Side-chain replacements in a minibinder for Cfa-acyl carrier protein

The target was the bacterial Cfa-acyl carrier protein: MKNIENTIIGILIDDLFIGIPRSEIETDINMRDGLGLDSLGFSELRAQCEYAFNIKIEDEYFTPQYFDSIQTLTKLTSELILESNKQGENQ

The starting design was a minibinder of 67 residues: SGPERELVKQLVEAIWVFDGPDVPVDDLYEKIKDFLKARGLLSDEEEEVLYDLVEKHAKELAEAAAQ

This is the structural model for those sequences.
Amino acid sequence: MKNIENTIIGILIDDLFIGIPRSEIETDINMRDGLGLDSLGFSELRAQCEYAFNIKIEDEYFTPQYFDSIQTLTKLTSELILESNKQGENQ
Amino acid sequence: SGPERELVKQLVEAIWVFDGPDVPVDDLYEKIKDFLKARGLLSDEEEEVLYDLVEKHAKELAEAAAQ
């Protein structure tokens, strides 16, 4: 969970350029209102998470609720990583 | 029309999901055009049809929401 969270923070800083110092990033606030992401930033965040974690974030998960904060996205990502591992095992 | 068509659909959907259904098509087009051009994902030929493609996906989302 902490490694996933740190990777997401890295994406926000290094790939989406949110302009907030790492020490000031709050993981429980809304990413749009608190961290300044716009709608296309969320699309890019989805793609970067898919690449970084080798997962697929289906449209049903691409919602303001799942993408509300770094914490909620970390939880979703953790669950999808587990789901991806199950697909590999079941084949 | 493979990956770029799906990407445009995803970008329209993102604006719908996070900004809501009331964003004018002209604003959708400009935001998506700028996004794609900045990343080298929009050819001159694709740019000529992008507006129609954005409008089509926005209409599809509005129709689905009205059901």
């Amino acid at each position: 969970m902490k490694n996933i969270e740190n990777t997401i923070i890295g994406i926000l800083i290094d790939d989406l350029f949110i302009g907030i110092p790492r020490s000031e990033i709050e993981t429980d606030i809304n990413m749009r209102d608190g961290l300044g992401l716009d709608s296309l930033g969320f699309s890019e965040l989805r793609a970067q998470c898919e690449y970084a974690f080798n997962i697929k974030i289906e449209d049903e998960y691409f919602t303001p609720q799942y993408f509300d904060s770094i914490q909620t996205l970390t939880k979703l990502t953790s669950e999808l990583i587990l789901e991806s591992n199950k697909q590999g095992e079941n084949q | 029309s493979g990956p770029e068509r799906e990407l445009v659909k995803q970008l329209v959907e993102a604006i719908w999901v996070f900004d809501g259904p009331d964003v004018p098509v002209d604003d959708l087009y400009e935001k998506i055009k700028d996004f794609l051009k900045a990343r080298g994902l929009l050819s001159d030929e694709e740019e000529e049809v992008l507006y129609d493609l954005v409008e089509k996906h926005a209409k599809e989302l509005a129709e689905a929401a009205a059901q």

Let's begin with the site. On one side, target L40 lay among binder L11, I15 and F35, with the target's acidic D38 and E44 nearby. On the other, target F42, F62, T63, P64 and F67 formed a largely nonpolar patch facing the binder's first helix, with target D59 at its edge. All structures and outcomes here came from computer prediction, and none was measured in an experiment. Each candidate was compared with the best design up to that point, which we'll call the reference.

The first candidate changed I to Y at position 32, in the binder's second helix, where isoleucine only grazed target L40. This was predicted to be severely damaging. The binder could no longer be placed reliably on the target, so poor accommodation of the larger ring is only a guess at the cause.

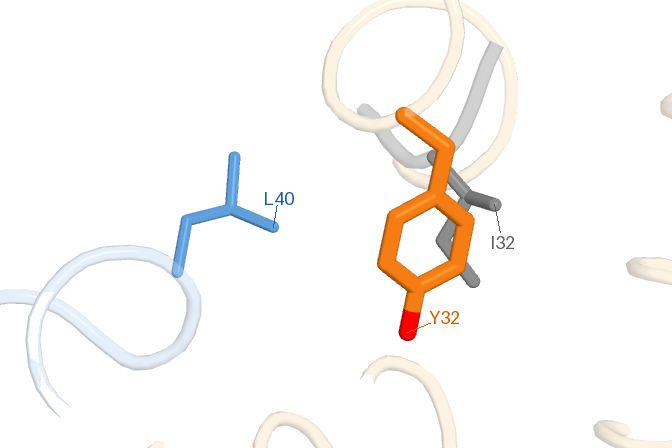
I to Y at position 32 beside target L40, with the old side chain gray, the new one orange and the target's residues blue. Here and below, any dashes link polar atoms that lie close in one sampled model; the description keeps to bonds found in a majority of the models.

In the same helix came L to Q at position 28, where leucine had no consistent contact with the target. The replacement was predicted to be highly advantageous, and this candidate became the reference. Glutamine made no lasting contact either, but binder K31 now rested against target L40, while binder I15 lost touch with target S39. The benefit may have been indirect, through a shift in how the helices sat.

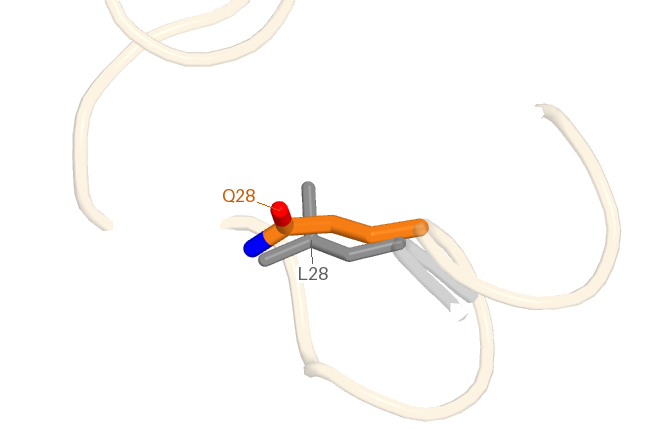
L to Q at position 28, with no target residue near enough to draw.

In this reference, binder K31 formed a salt bridge with target D38 as well as lying against L40. Changing K to Q at position 31 was predicted to be damaging. Glutamine lost the bridge and only brushed L40, and its polar amide probably offered little in exchange beside that nonpolar residue.

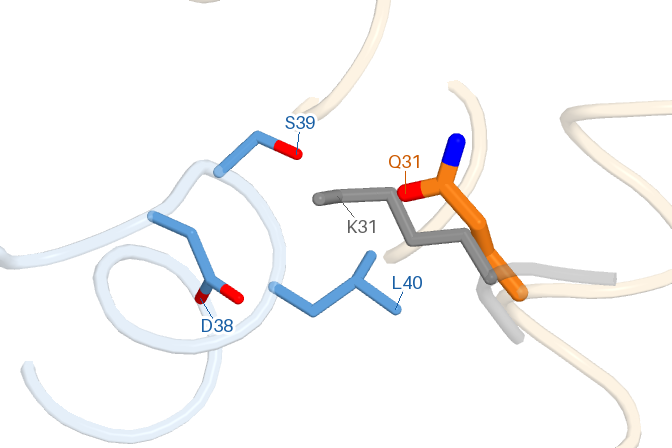
K to Q at position 31, with target D38, S39 and L40.

Over in the first helix, L to E at position 11 replaced another of target L40's packing partners. The prediction was that this would be very damaging. Glutamate still touched L40 and even added a hydrogen bond to target S43. A hydrogen bond often cannot repay the cost of taking a charge out of water, and that may have been the case here.

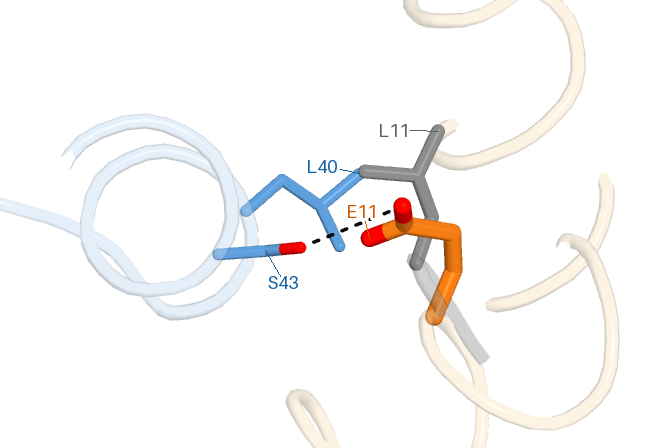
L to E at position 11, with target L40 and S43.

Binder E13 sat close to target D59, another negative charge. Replacing it, E to L at position 13, was predicted to be advantageous, and the change joined Q28 in the reference. Leucine settled against target D59 and F62. It plausibly relieved the repulsion between the acids while offering a nonpolar surface to the ring.

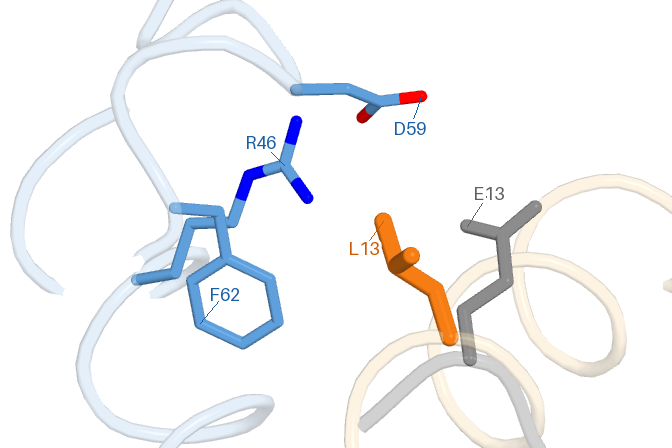
E to L at position 13, with target R46, D59 and F62.

The next candidate returned to the leucine against target L40, with L to W at position 11. It was predicted to be damaging. Tryptophan kept the L40 contact, and binder A14 gained one with target S39. The contacts alone did not explain the decline, though the double ring may have been too bulky.

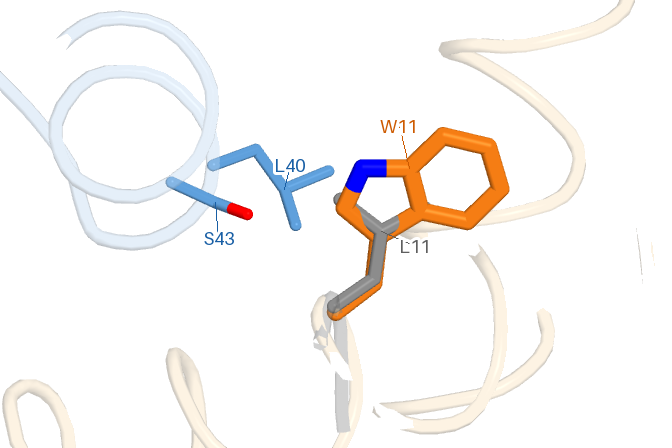
L to W at position 11, with target L40 and S43.

What about a smaller side chain against target L40? L to V at position 11 was predicted to be strongly damaging. Valine still reached L40, and binder A14 again met target S39, but binder I15 came away from L40 and binder K31 lost its bridge to target D38. The short, beta-branched side chain seemed to unsettle the packing of its neighbors.

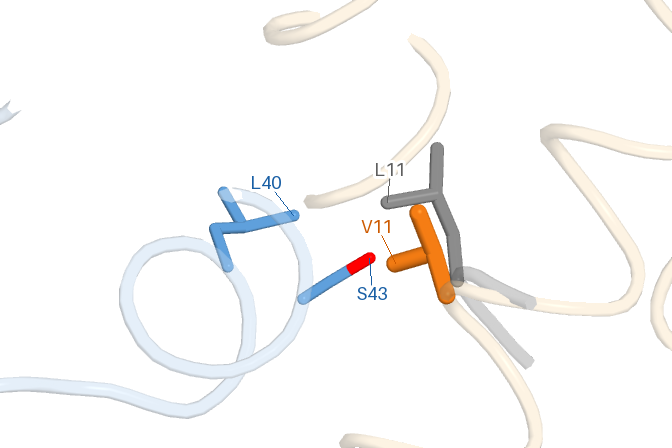
L to V at position 11, with target L40 and S43.

With L to F at position 11, the same partner of target L40 became a single aromatic ring. This was predicted to be tolerated, with no real change, and the reference kept leucine. Phenylalanine lay against target L40 and S43, while the salt bridge from binder R39 to target E44 disappeared. Gain and loss may have roughly canceled.

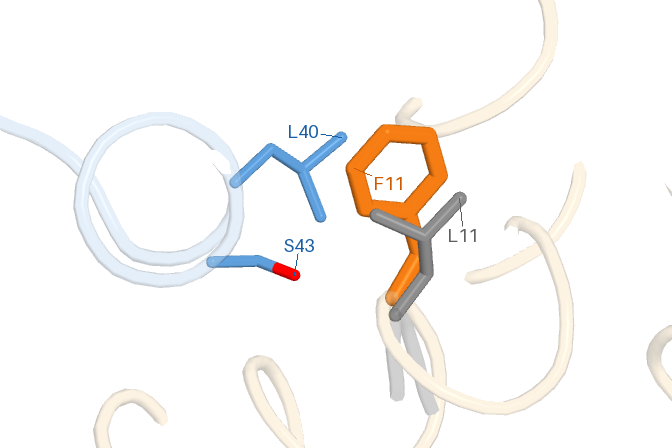
L to F at position 11, with target L40 and S43.

Further along the first helix, binder F18 touched target R32, S39, F42, F62, T63, P64 and F67, and its backbone hydrogen-bonded to R32. Changing F to L at position 18 was predicted to be highly damaging. Leucine preserved the backbone bond and some packing but no longer reached F62, T63 or F67. The broad ring apparently spanned this patch in a way leucine could not.

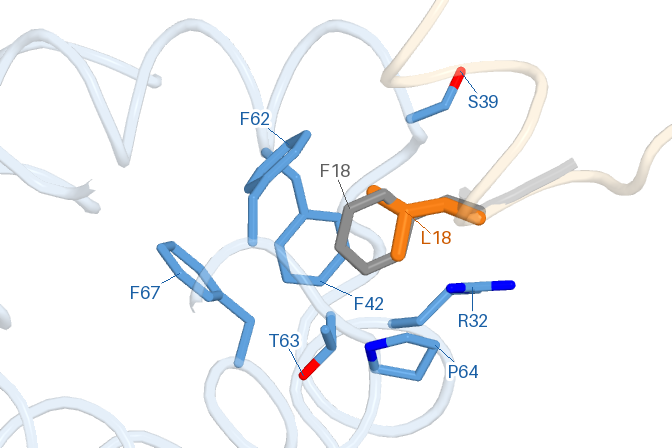
F to L at position 18, with target residues including F42, F62, T63 and F67.

Then came I to R at position 15, where isoleucine leaned on target L40. A severely damaging effect was predicted. Arginine maintained that contact, but binder K31 lost both its bridge to target D38 and its packing against L40. A long, positively charged newcomer may have pushed the lysine aside.

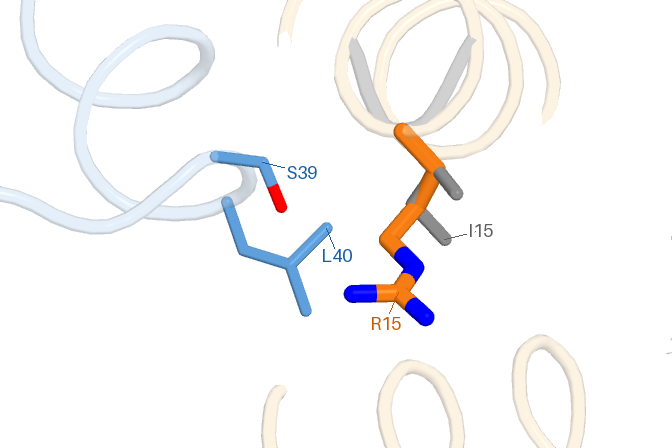
I to R at position 15, with target S39 and L40.

Another candidate exchanged the ring that spanned the target's nonpolar patch, through F to I at position 18. This was predicted to be damaging. Isoleucine held the backbone bond to target R32 but packed only against S39 and F42. Reduced coverage was the likely cost, although it did not explain why isoleucine fared less badly than leucine.

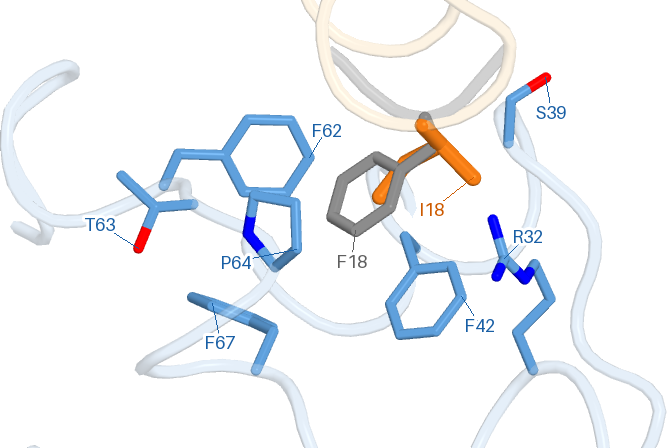
F to I at position 18, with target residues including R32, S39, F42 and F62.

Near the binder's amino terminus, E to F at position 4 replaced a residue with no persistent target contact. It was predicted to be advantageous, so the reference now carried F4 along with L13 and Q28. Phenylalanine did not engage the target consistently either, leaving the gain unexplained by contacts. Removing a negative charge from a binder facing an acidic protein is one possible reason.

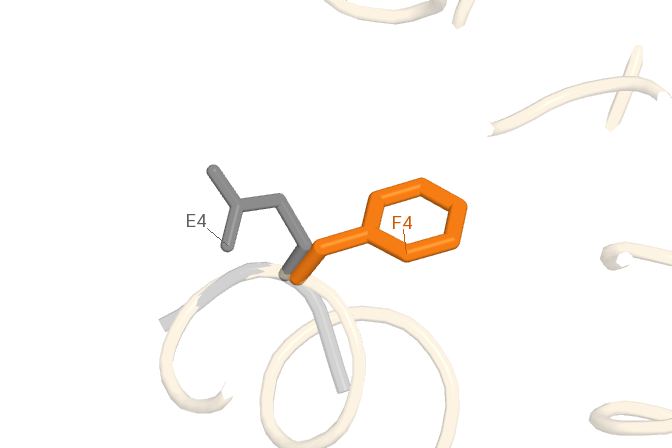
E to F at position 4, with no target residue near enough to draw.

Binder V17 rested on target T63 and P64. V to W at position 17 was predicted to be tolerated, about level with the reference, and was not carried forward. Tryptophan kept those contacts and hydrogen-bonded to the backbone of target F62. Elsewhere, binder K31 gained a hydrogen bond to target S39, and binder F18 stopped packing against target R32. There seemed to be room for a large ring, but no net reward.

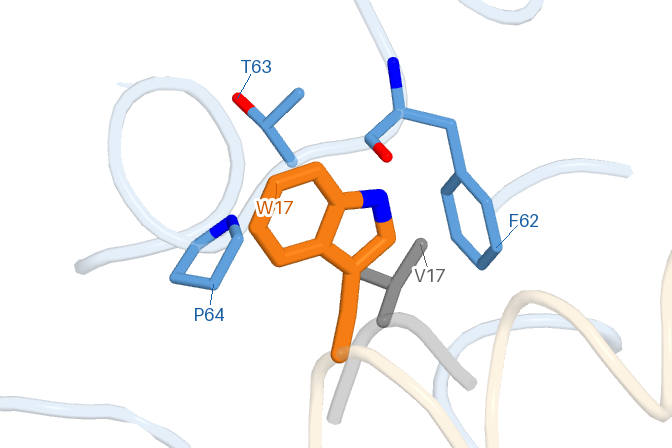
V to W at position 17, with target F62, T63 and P64.

Next, L to H at position 13 altered the side chain lying against target D59 and F62. It was predicted to make little difference, and leucine stayed. Histidine touched D59 but not F62. That suggests the earlier gain at this position owed more to removing the acid than to packing against the ring.

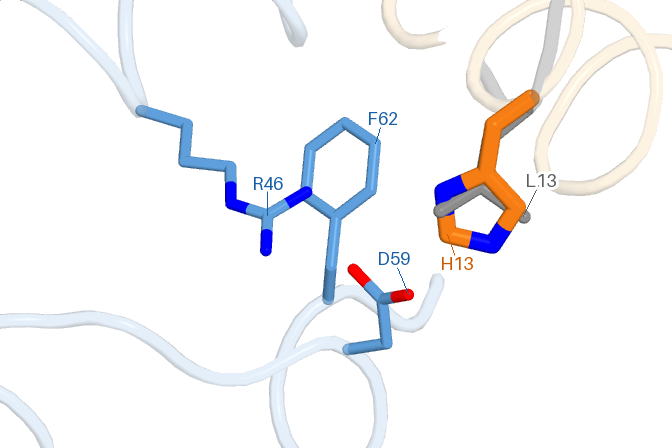
L to H at position 13, with target R46, D59 and F62.

F to E at position 18 put an acid in place of the ring that met target F42, F62 and F67. This replacement was predicted to be very damaging. No dependable arrangement of the complex emerged, so there were no new contacts to interpret. A carboxylate would presumably be a poor match for such a nonpolar surface.

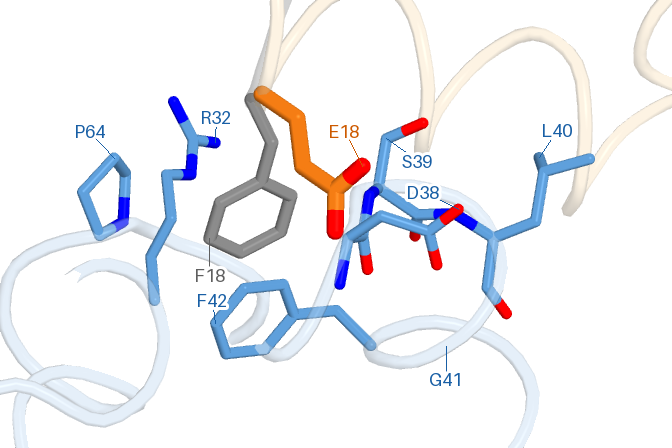
F to E at position 18, laid onto the earlier design's pose, with target residues including R32, S39, F42 and P64.

Back in the second helix, K to L at position 31 removed the lysine that paired with target D38 and lay against L40. The change was predicted to be tolerated, leaving the reference as it was. Leucine only skimmed L40, and binder Q10 gained a hydrogen bond to target R46. The salt bridge thus appeared dispensable here. The new bond or leucine's nonpolar character may have compensated where glutamine could not, though the two were tried on different references.

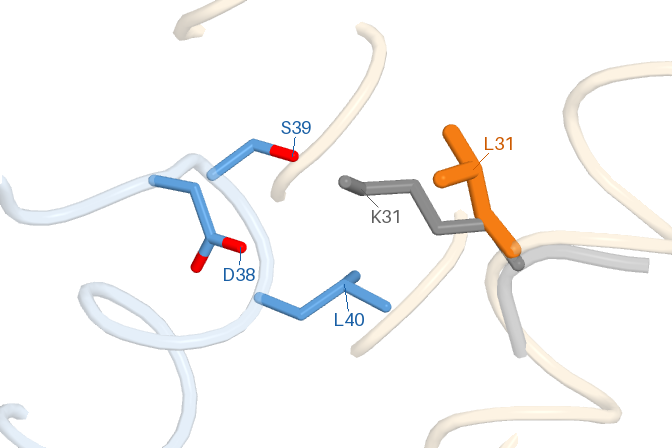
K to L at position 31, with target D38, S39 and L40.

Binder R39 formed a salt bridge with target E44. R to K at position 39 was predicted to be neutral, and arginine was retained. Lysine made the same bridge, suggesting that either positive side chain could serve.

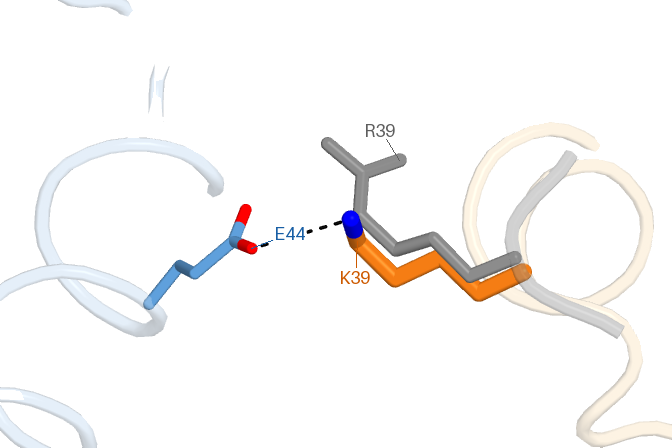
R to K at position 39, with target E44.

P to A at position 3 changed a residue at the start of the first helix that had no regular contact with the target. This was predicted to be tolerated, with essentially no effect, and was not kept. Alanine also stayed out of the interface, which probably explains the indifference.

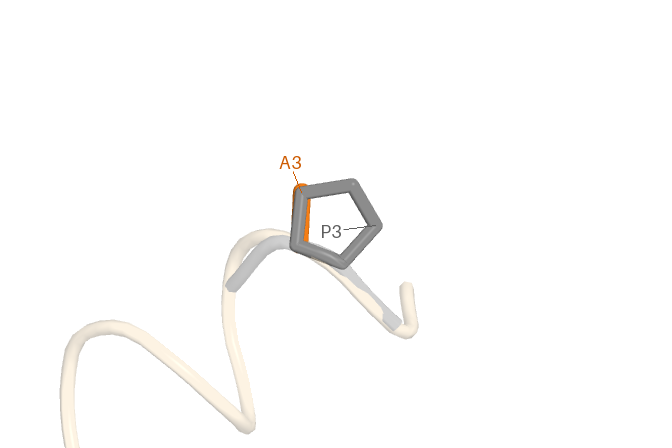
P to A at position 3, with no target residue near enough to draw.

The best design overall combined E to F at position 4, E to L at position 13 and L to Q at position 28. It was predicted to be far better than the start, with a confidently modelled interface.

Its sequence was: SGPFRELVKQLVLAIWVFDGPDVPVDDQYEKIKDFLKARGLLSDEEEEVLYDLVEKHAKELAEAAAQ

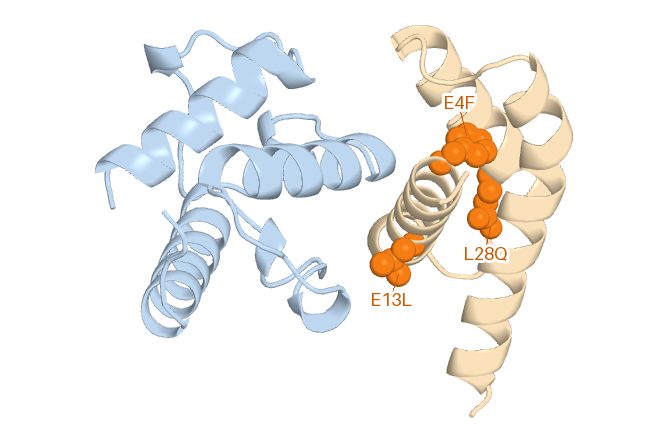
The whole final complex, with the target pale blue, the binder pale orange and the side chains that differ from the start as orange spheres.

So what did this target want from a binder? The predictions favored phenylalanine at binder position 18, spread across the patch around target F42, F62 and F67, with either valine or tryptophan next door at 17. Around target L40, they favored a nonpolar cluster, with leucine or phenylalanine at binder position 11 and isoleucine at 15. Binder F35 joined that cluster, A14 touched target F62 and D19 hydrogen-bonded to target S39, but those positions were never varied.

At the edges, the predictions favored a nonacidic residue at binder position 13, facing target D59, and accepted lysine or leucine at 31 and either arginine or lysine at 39, facing target E44. Away from direct contact, they preferred binder Q28 and F4, for uncertain reasons. They argued against glutamate, valine or tryptophan at 11, arginine at 15, glutamine at 31, tyrosine at 32, and giving up the aromatic ring at 18.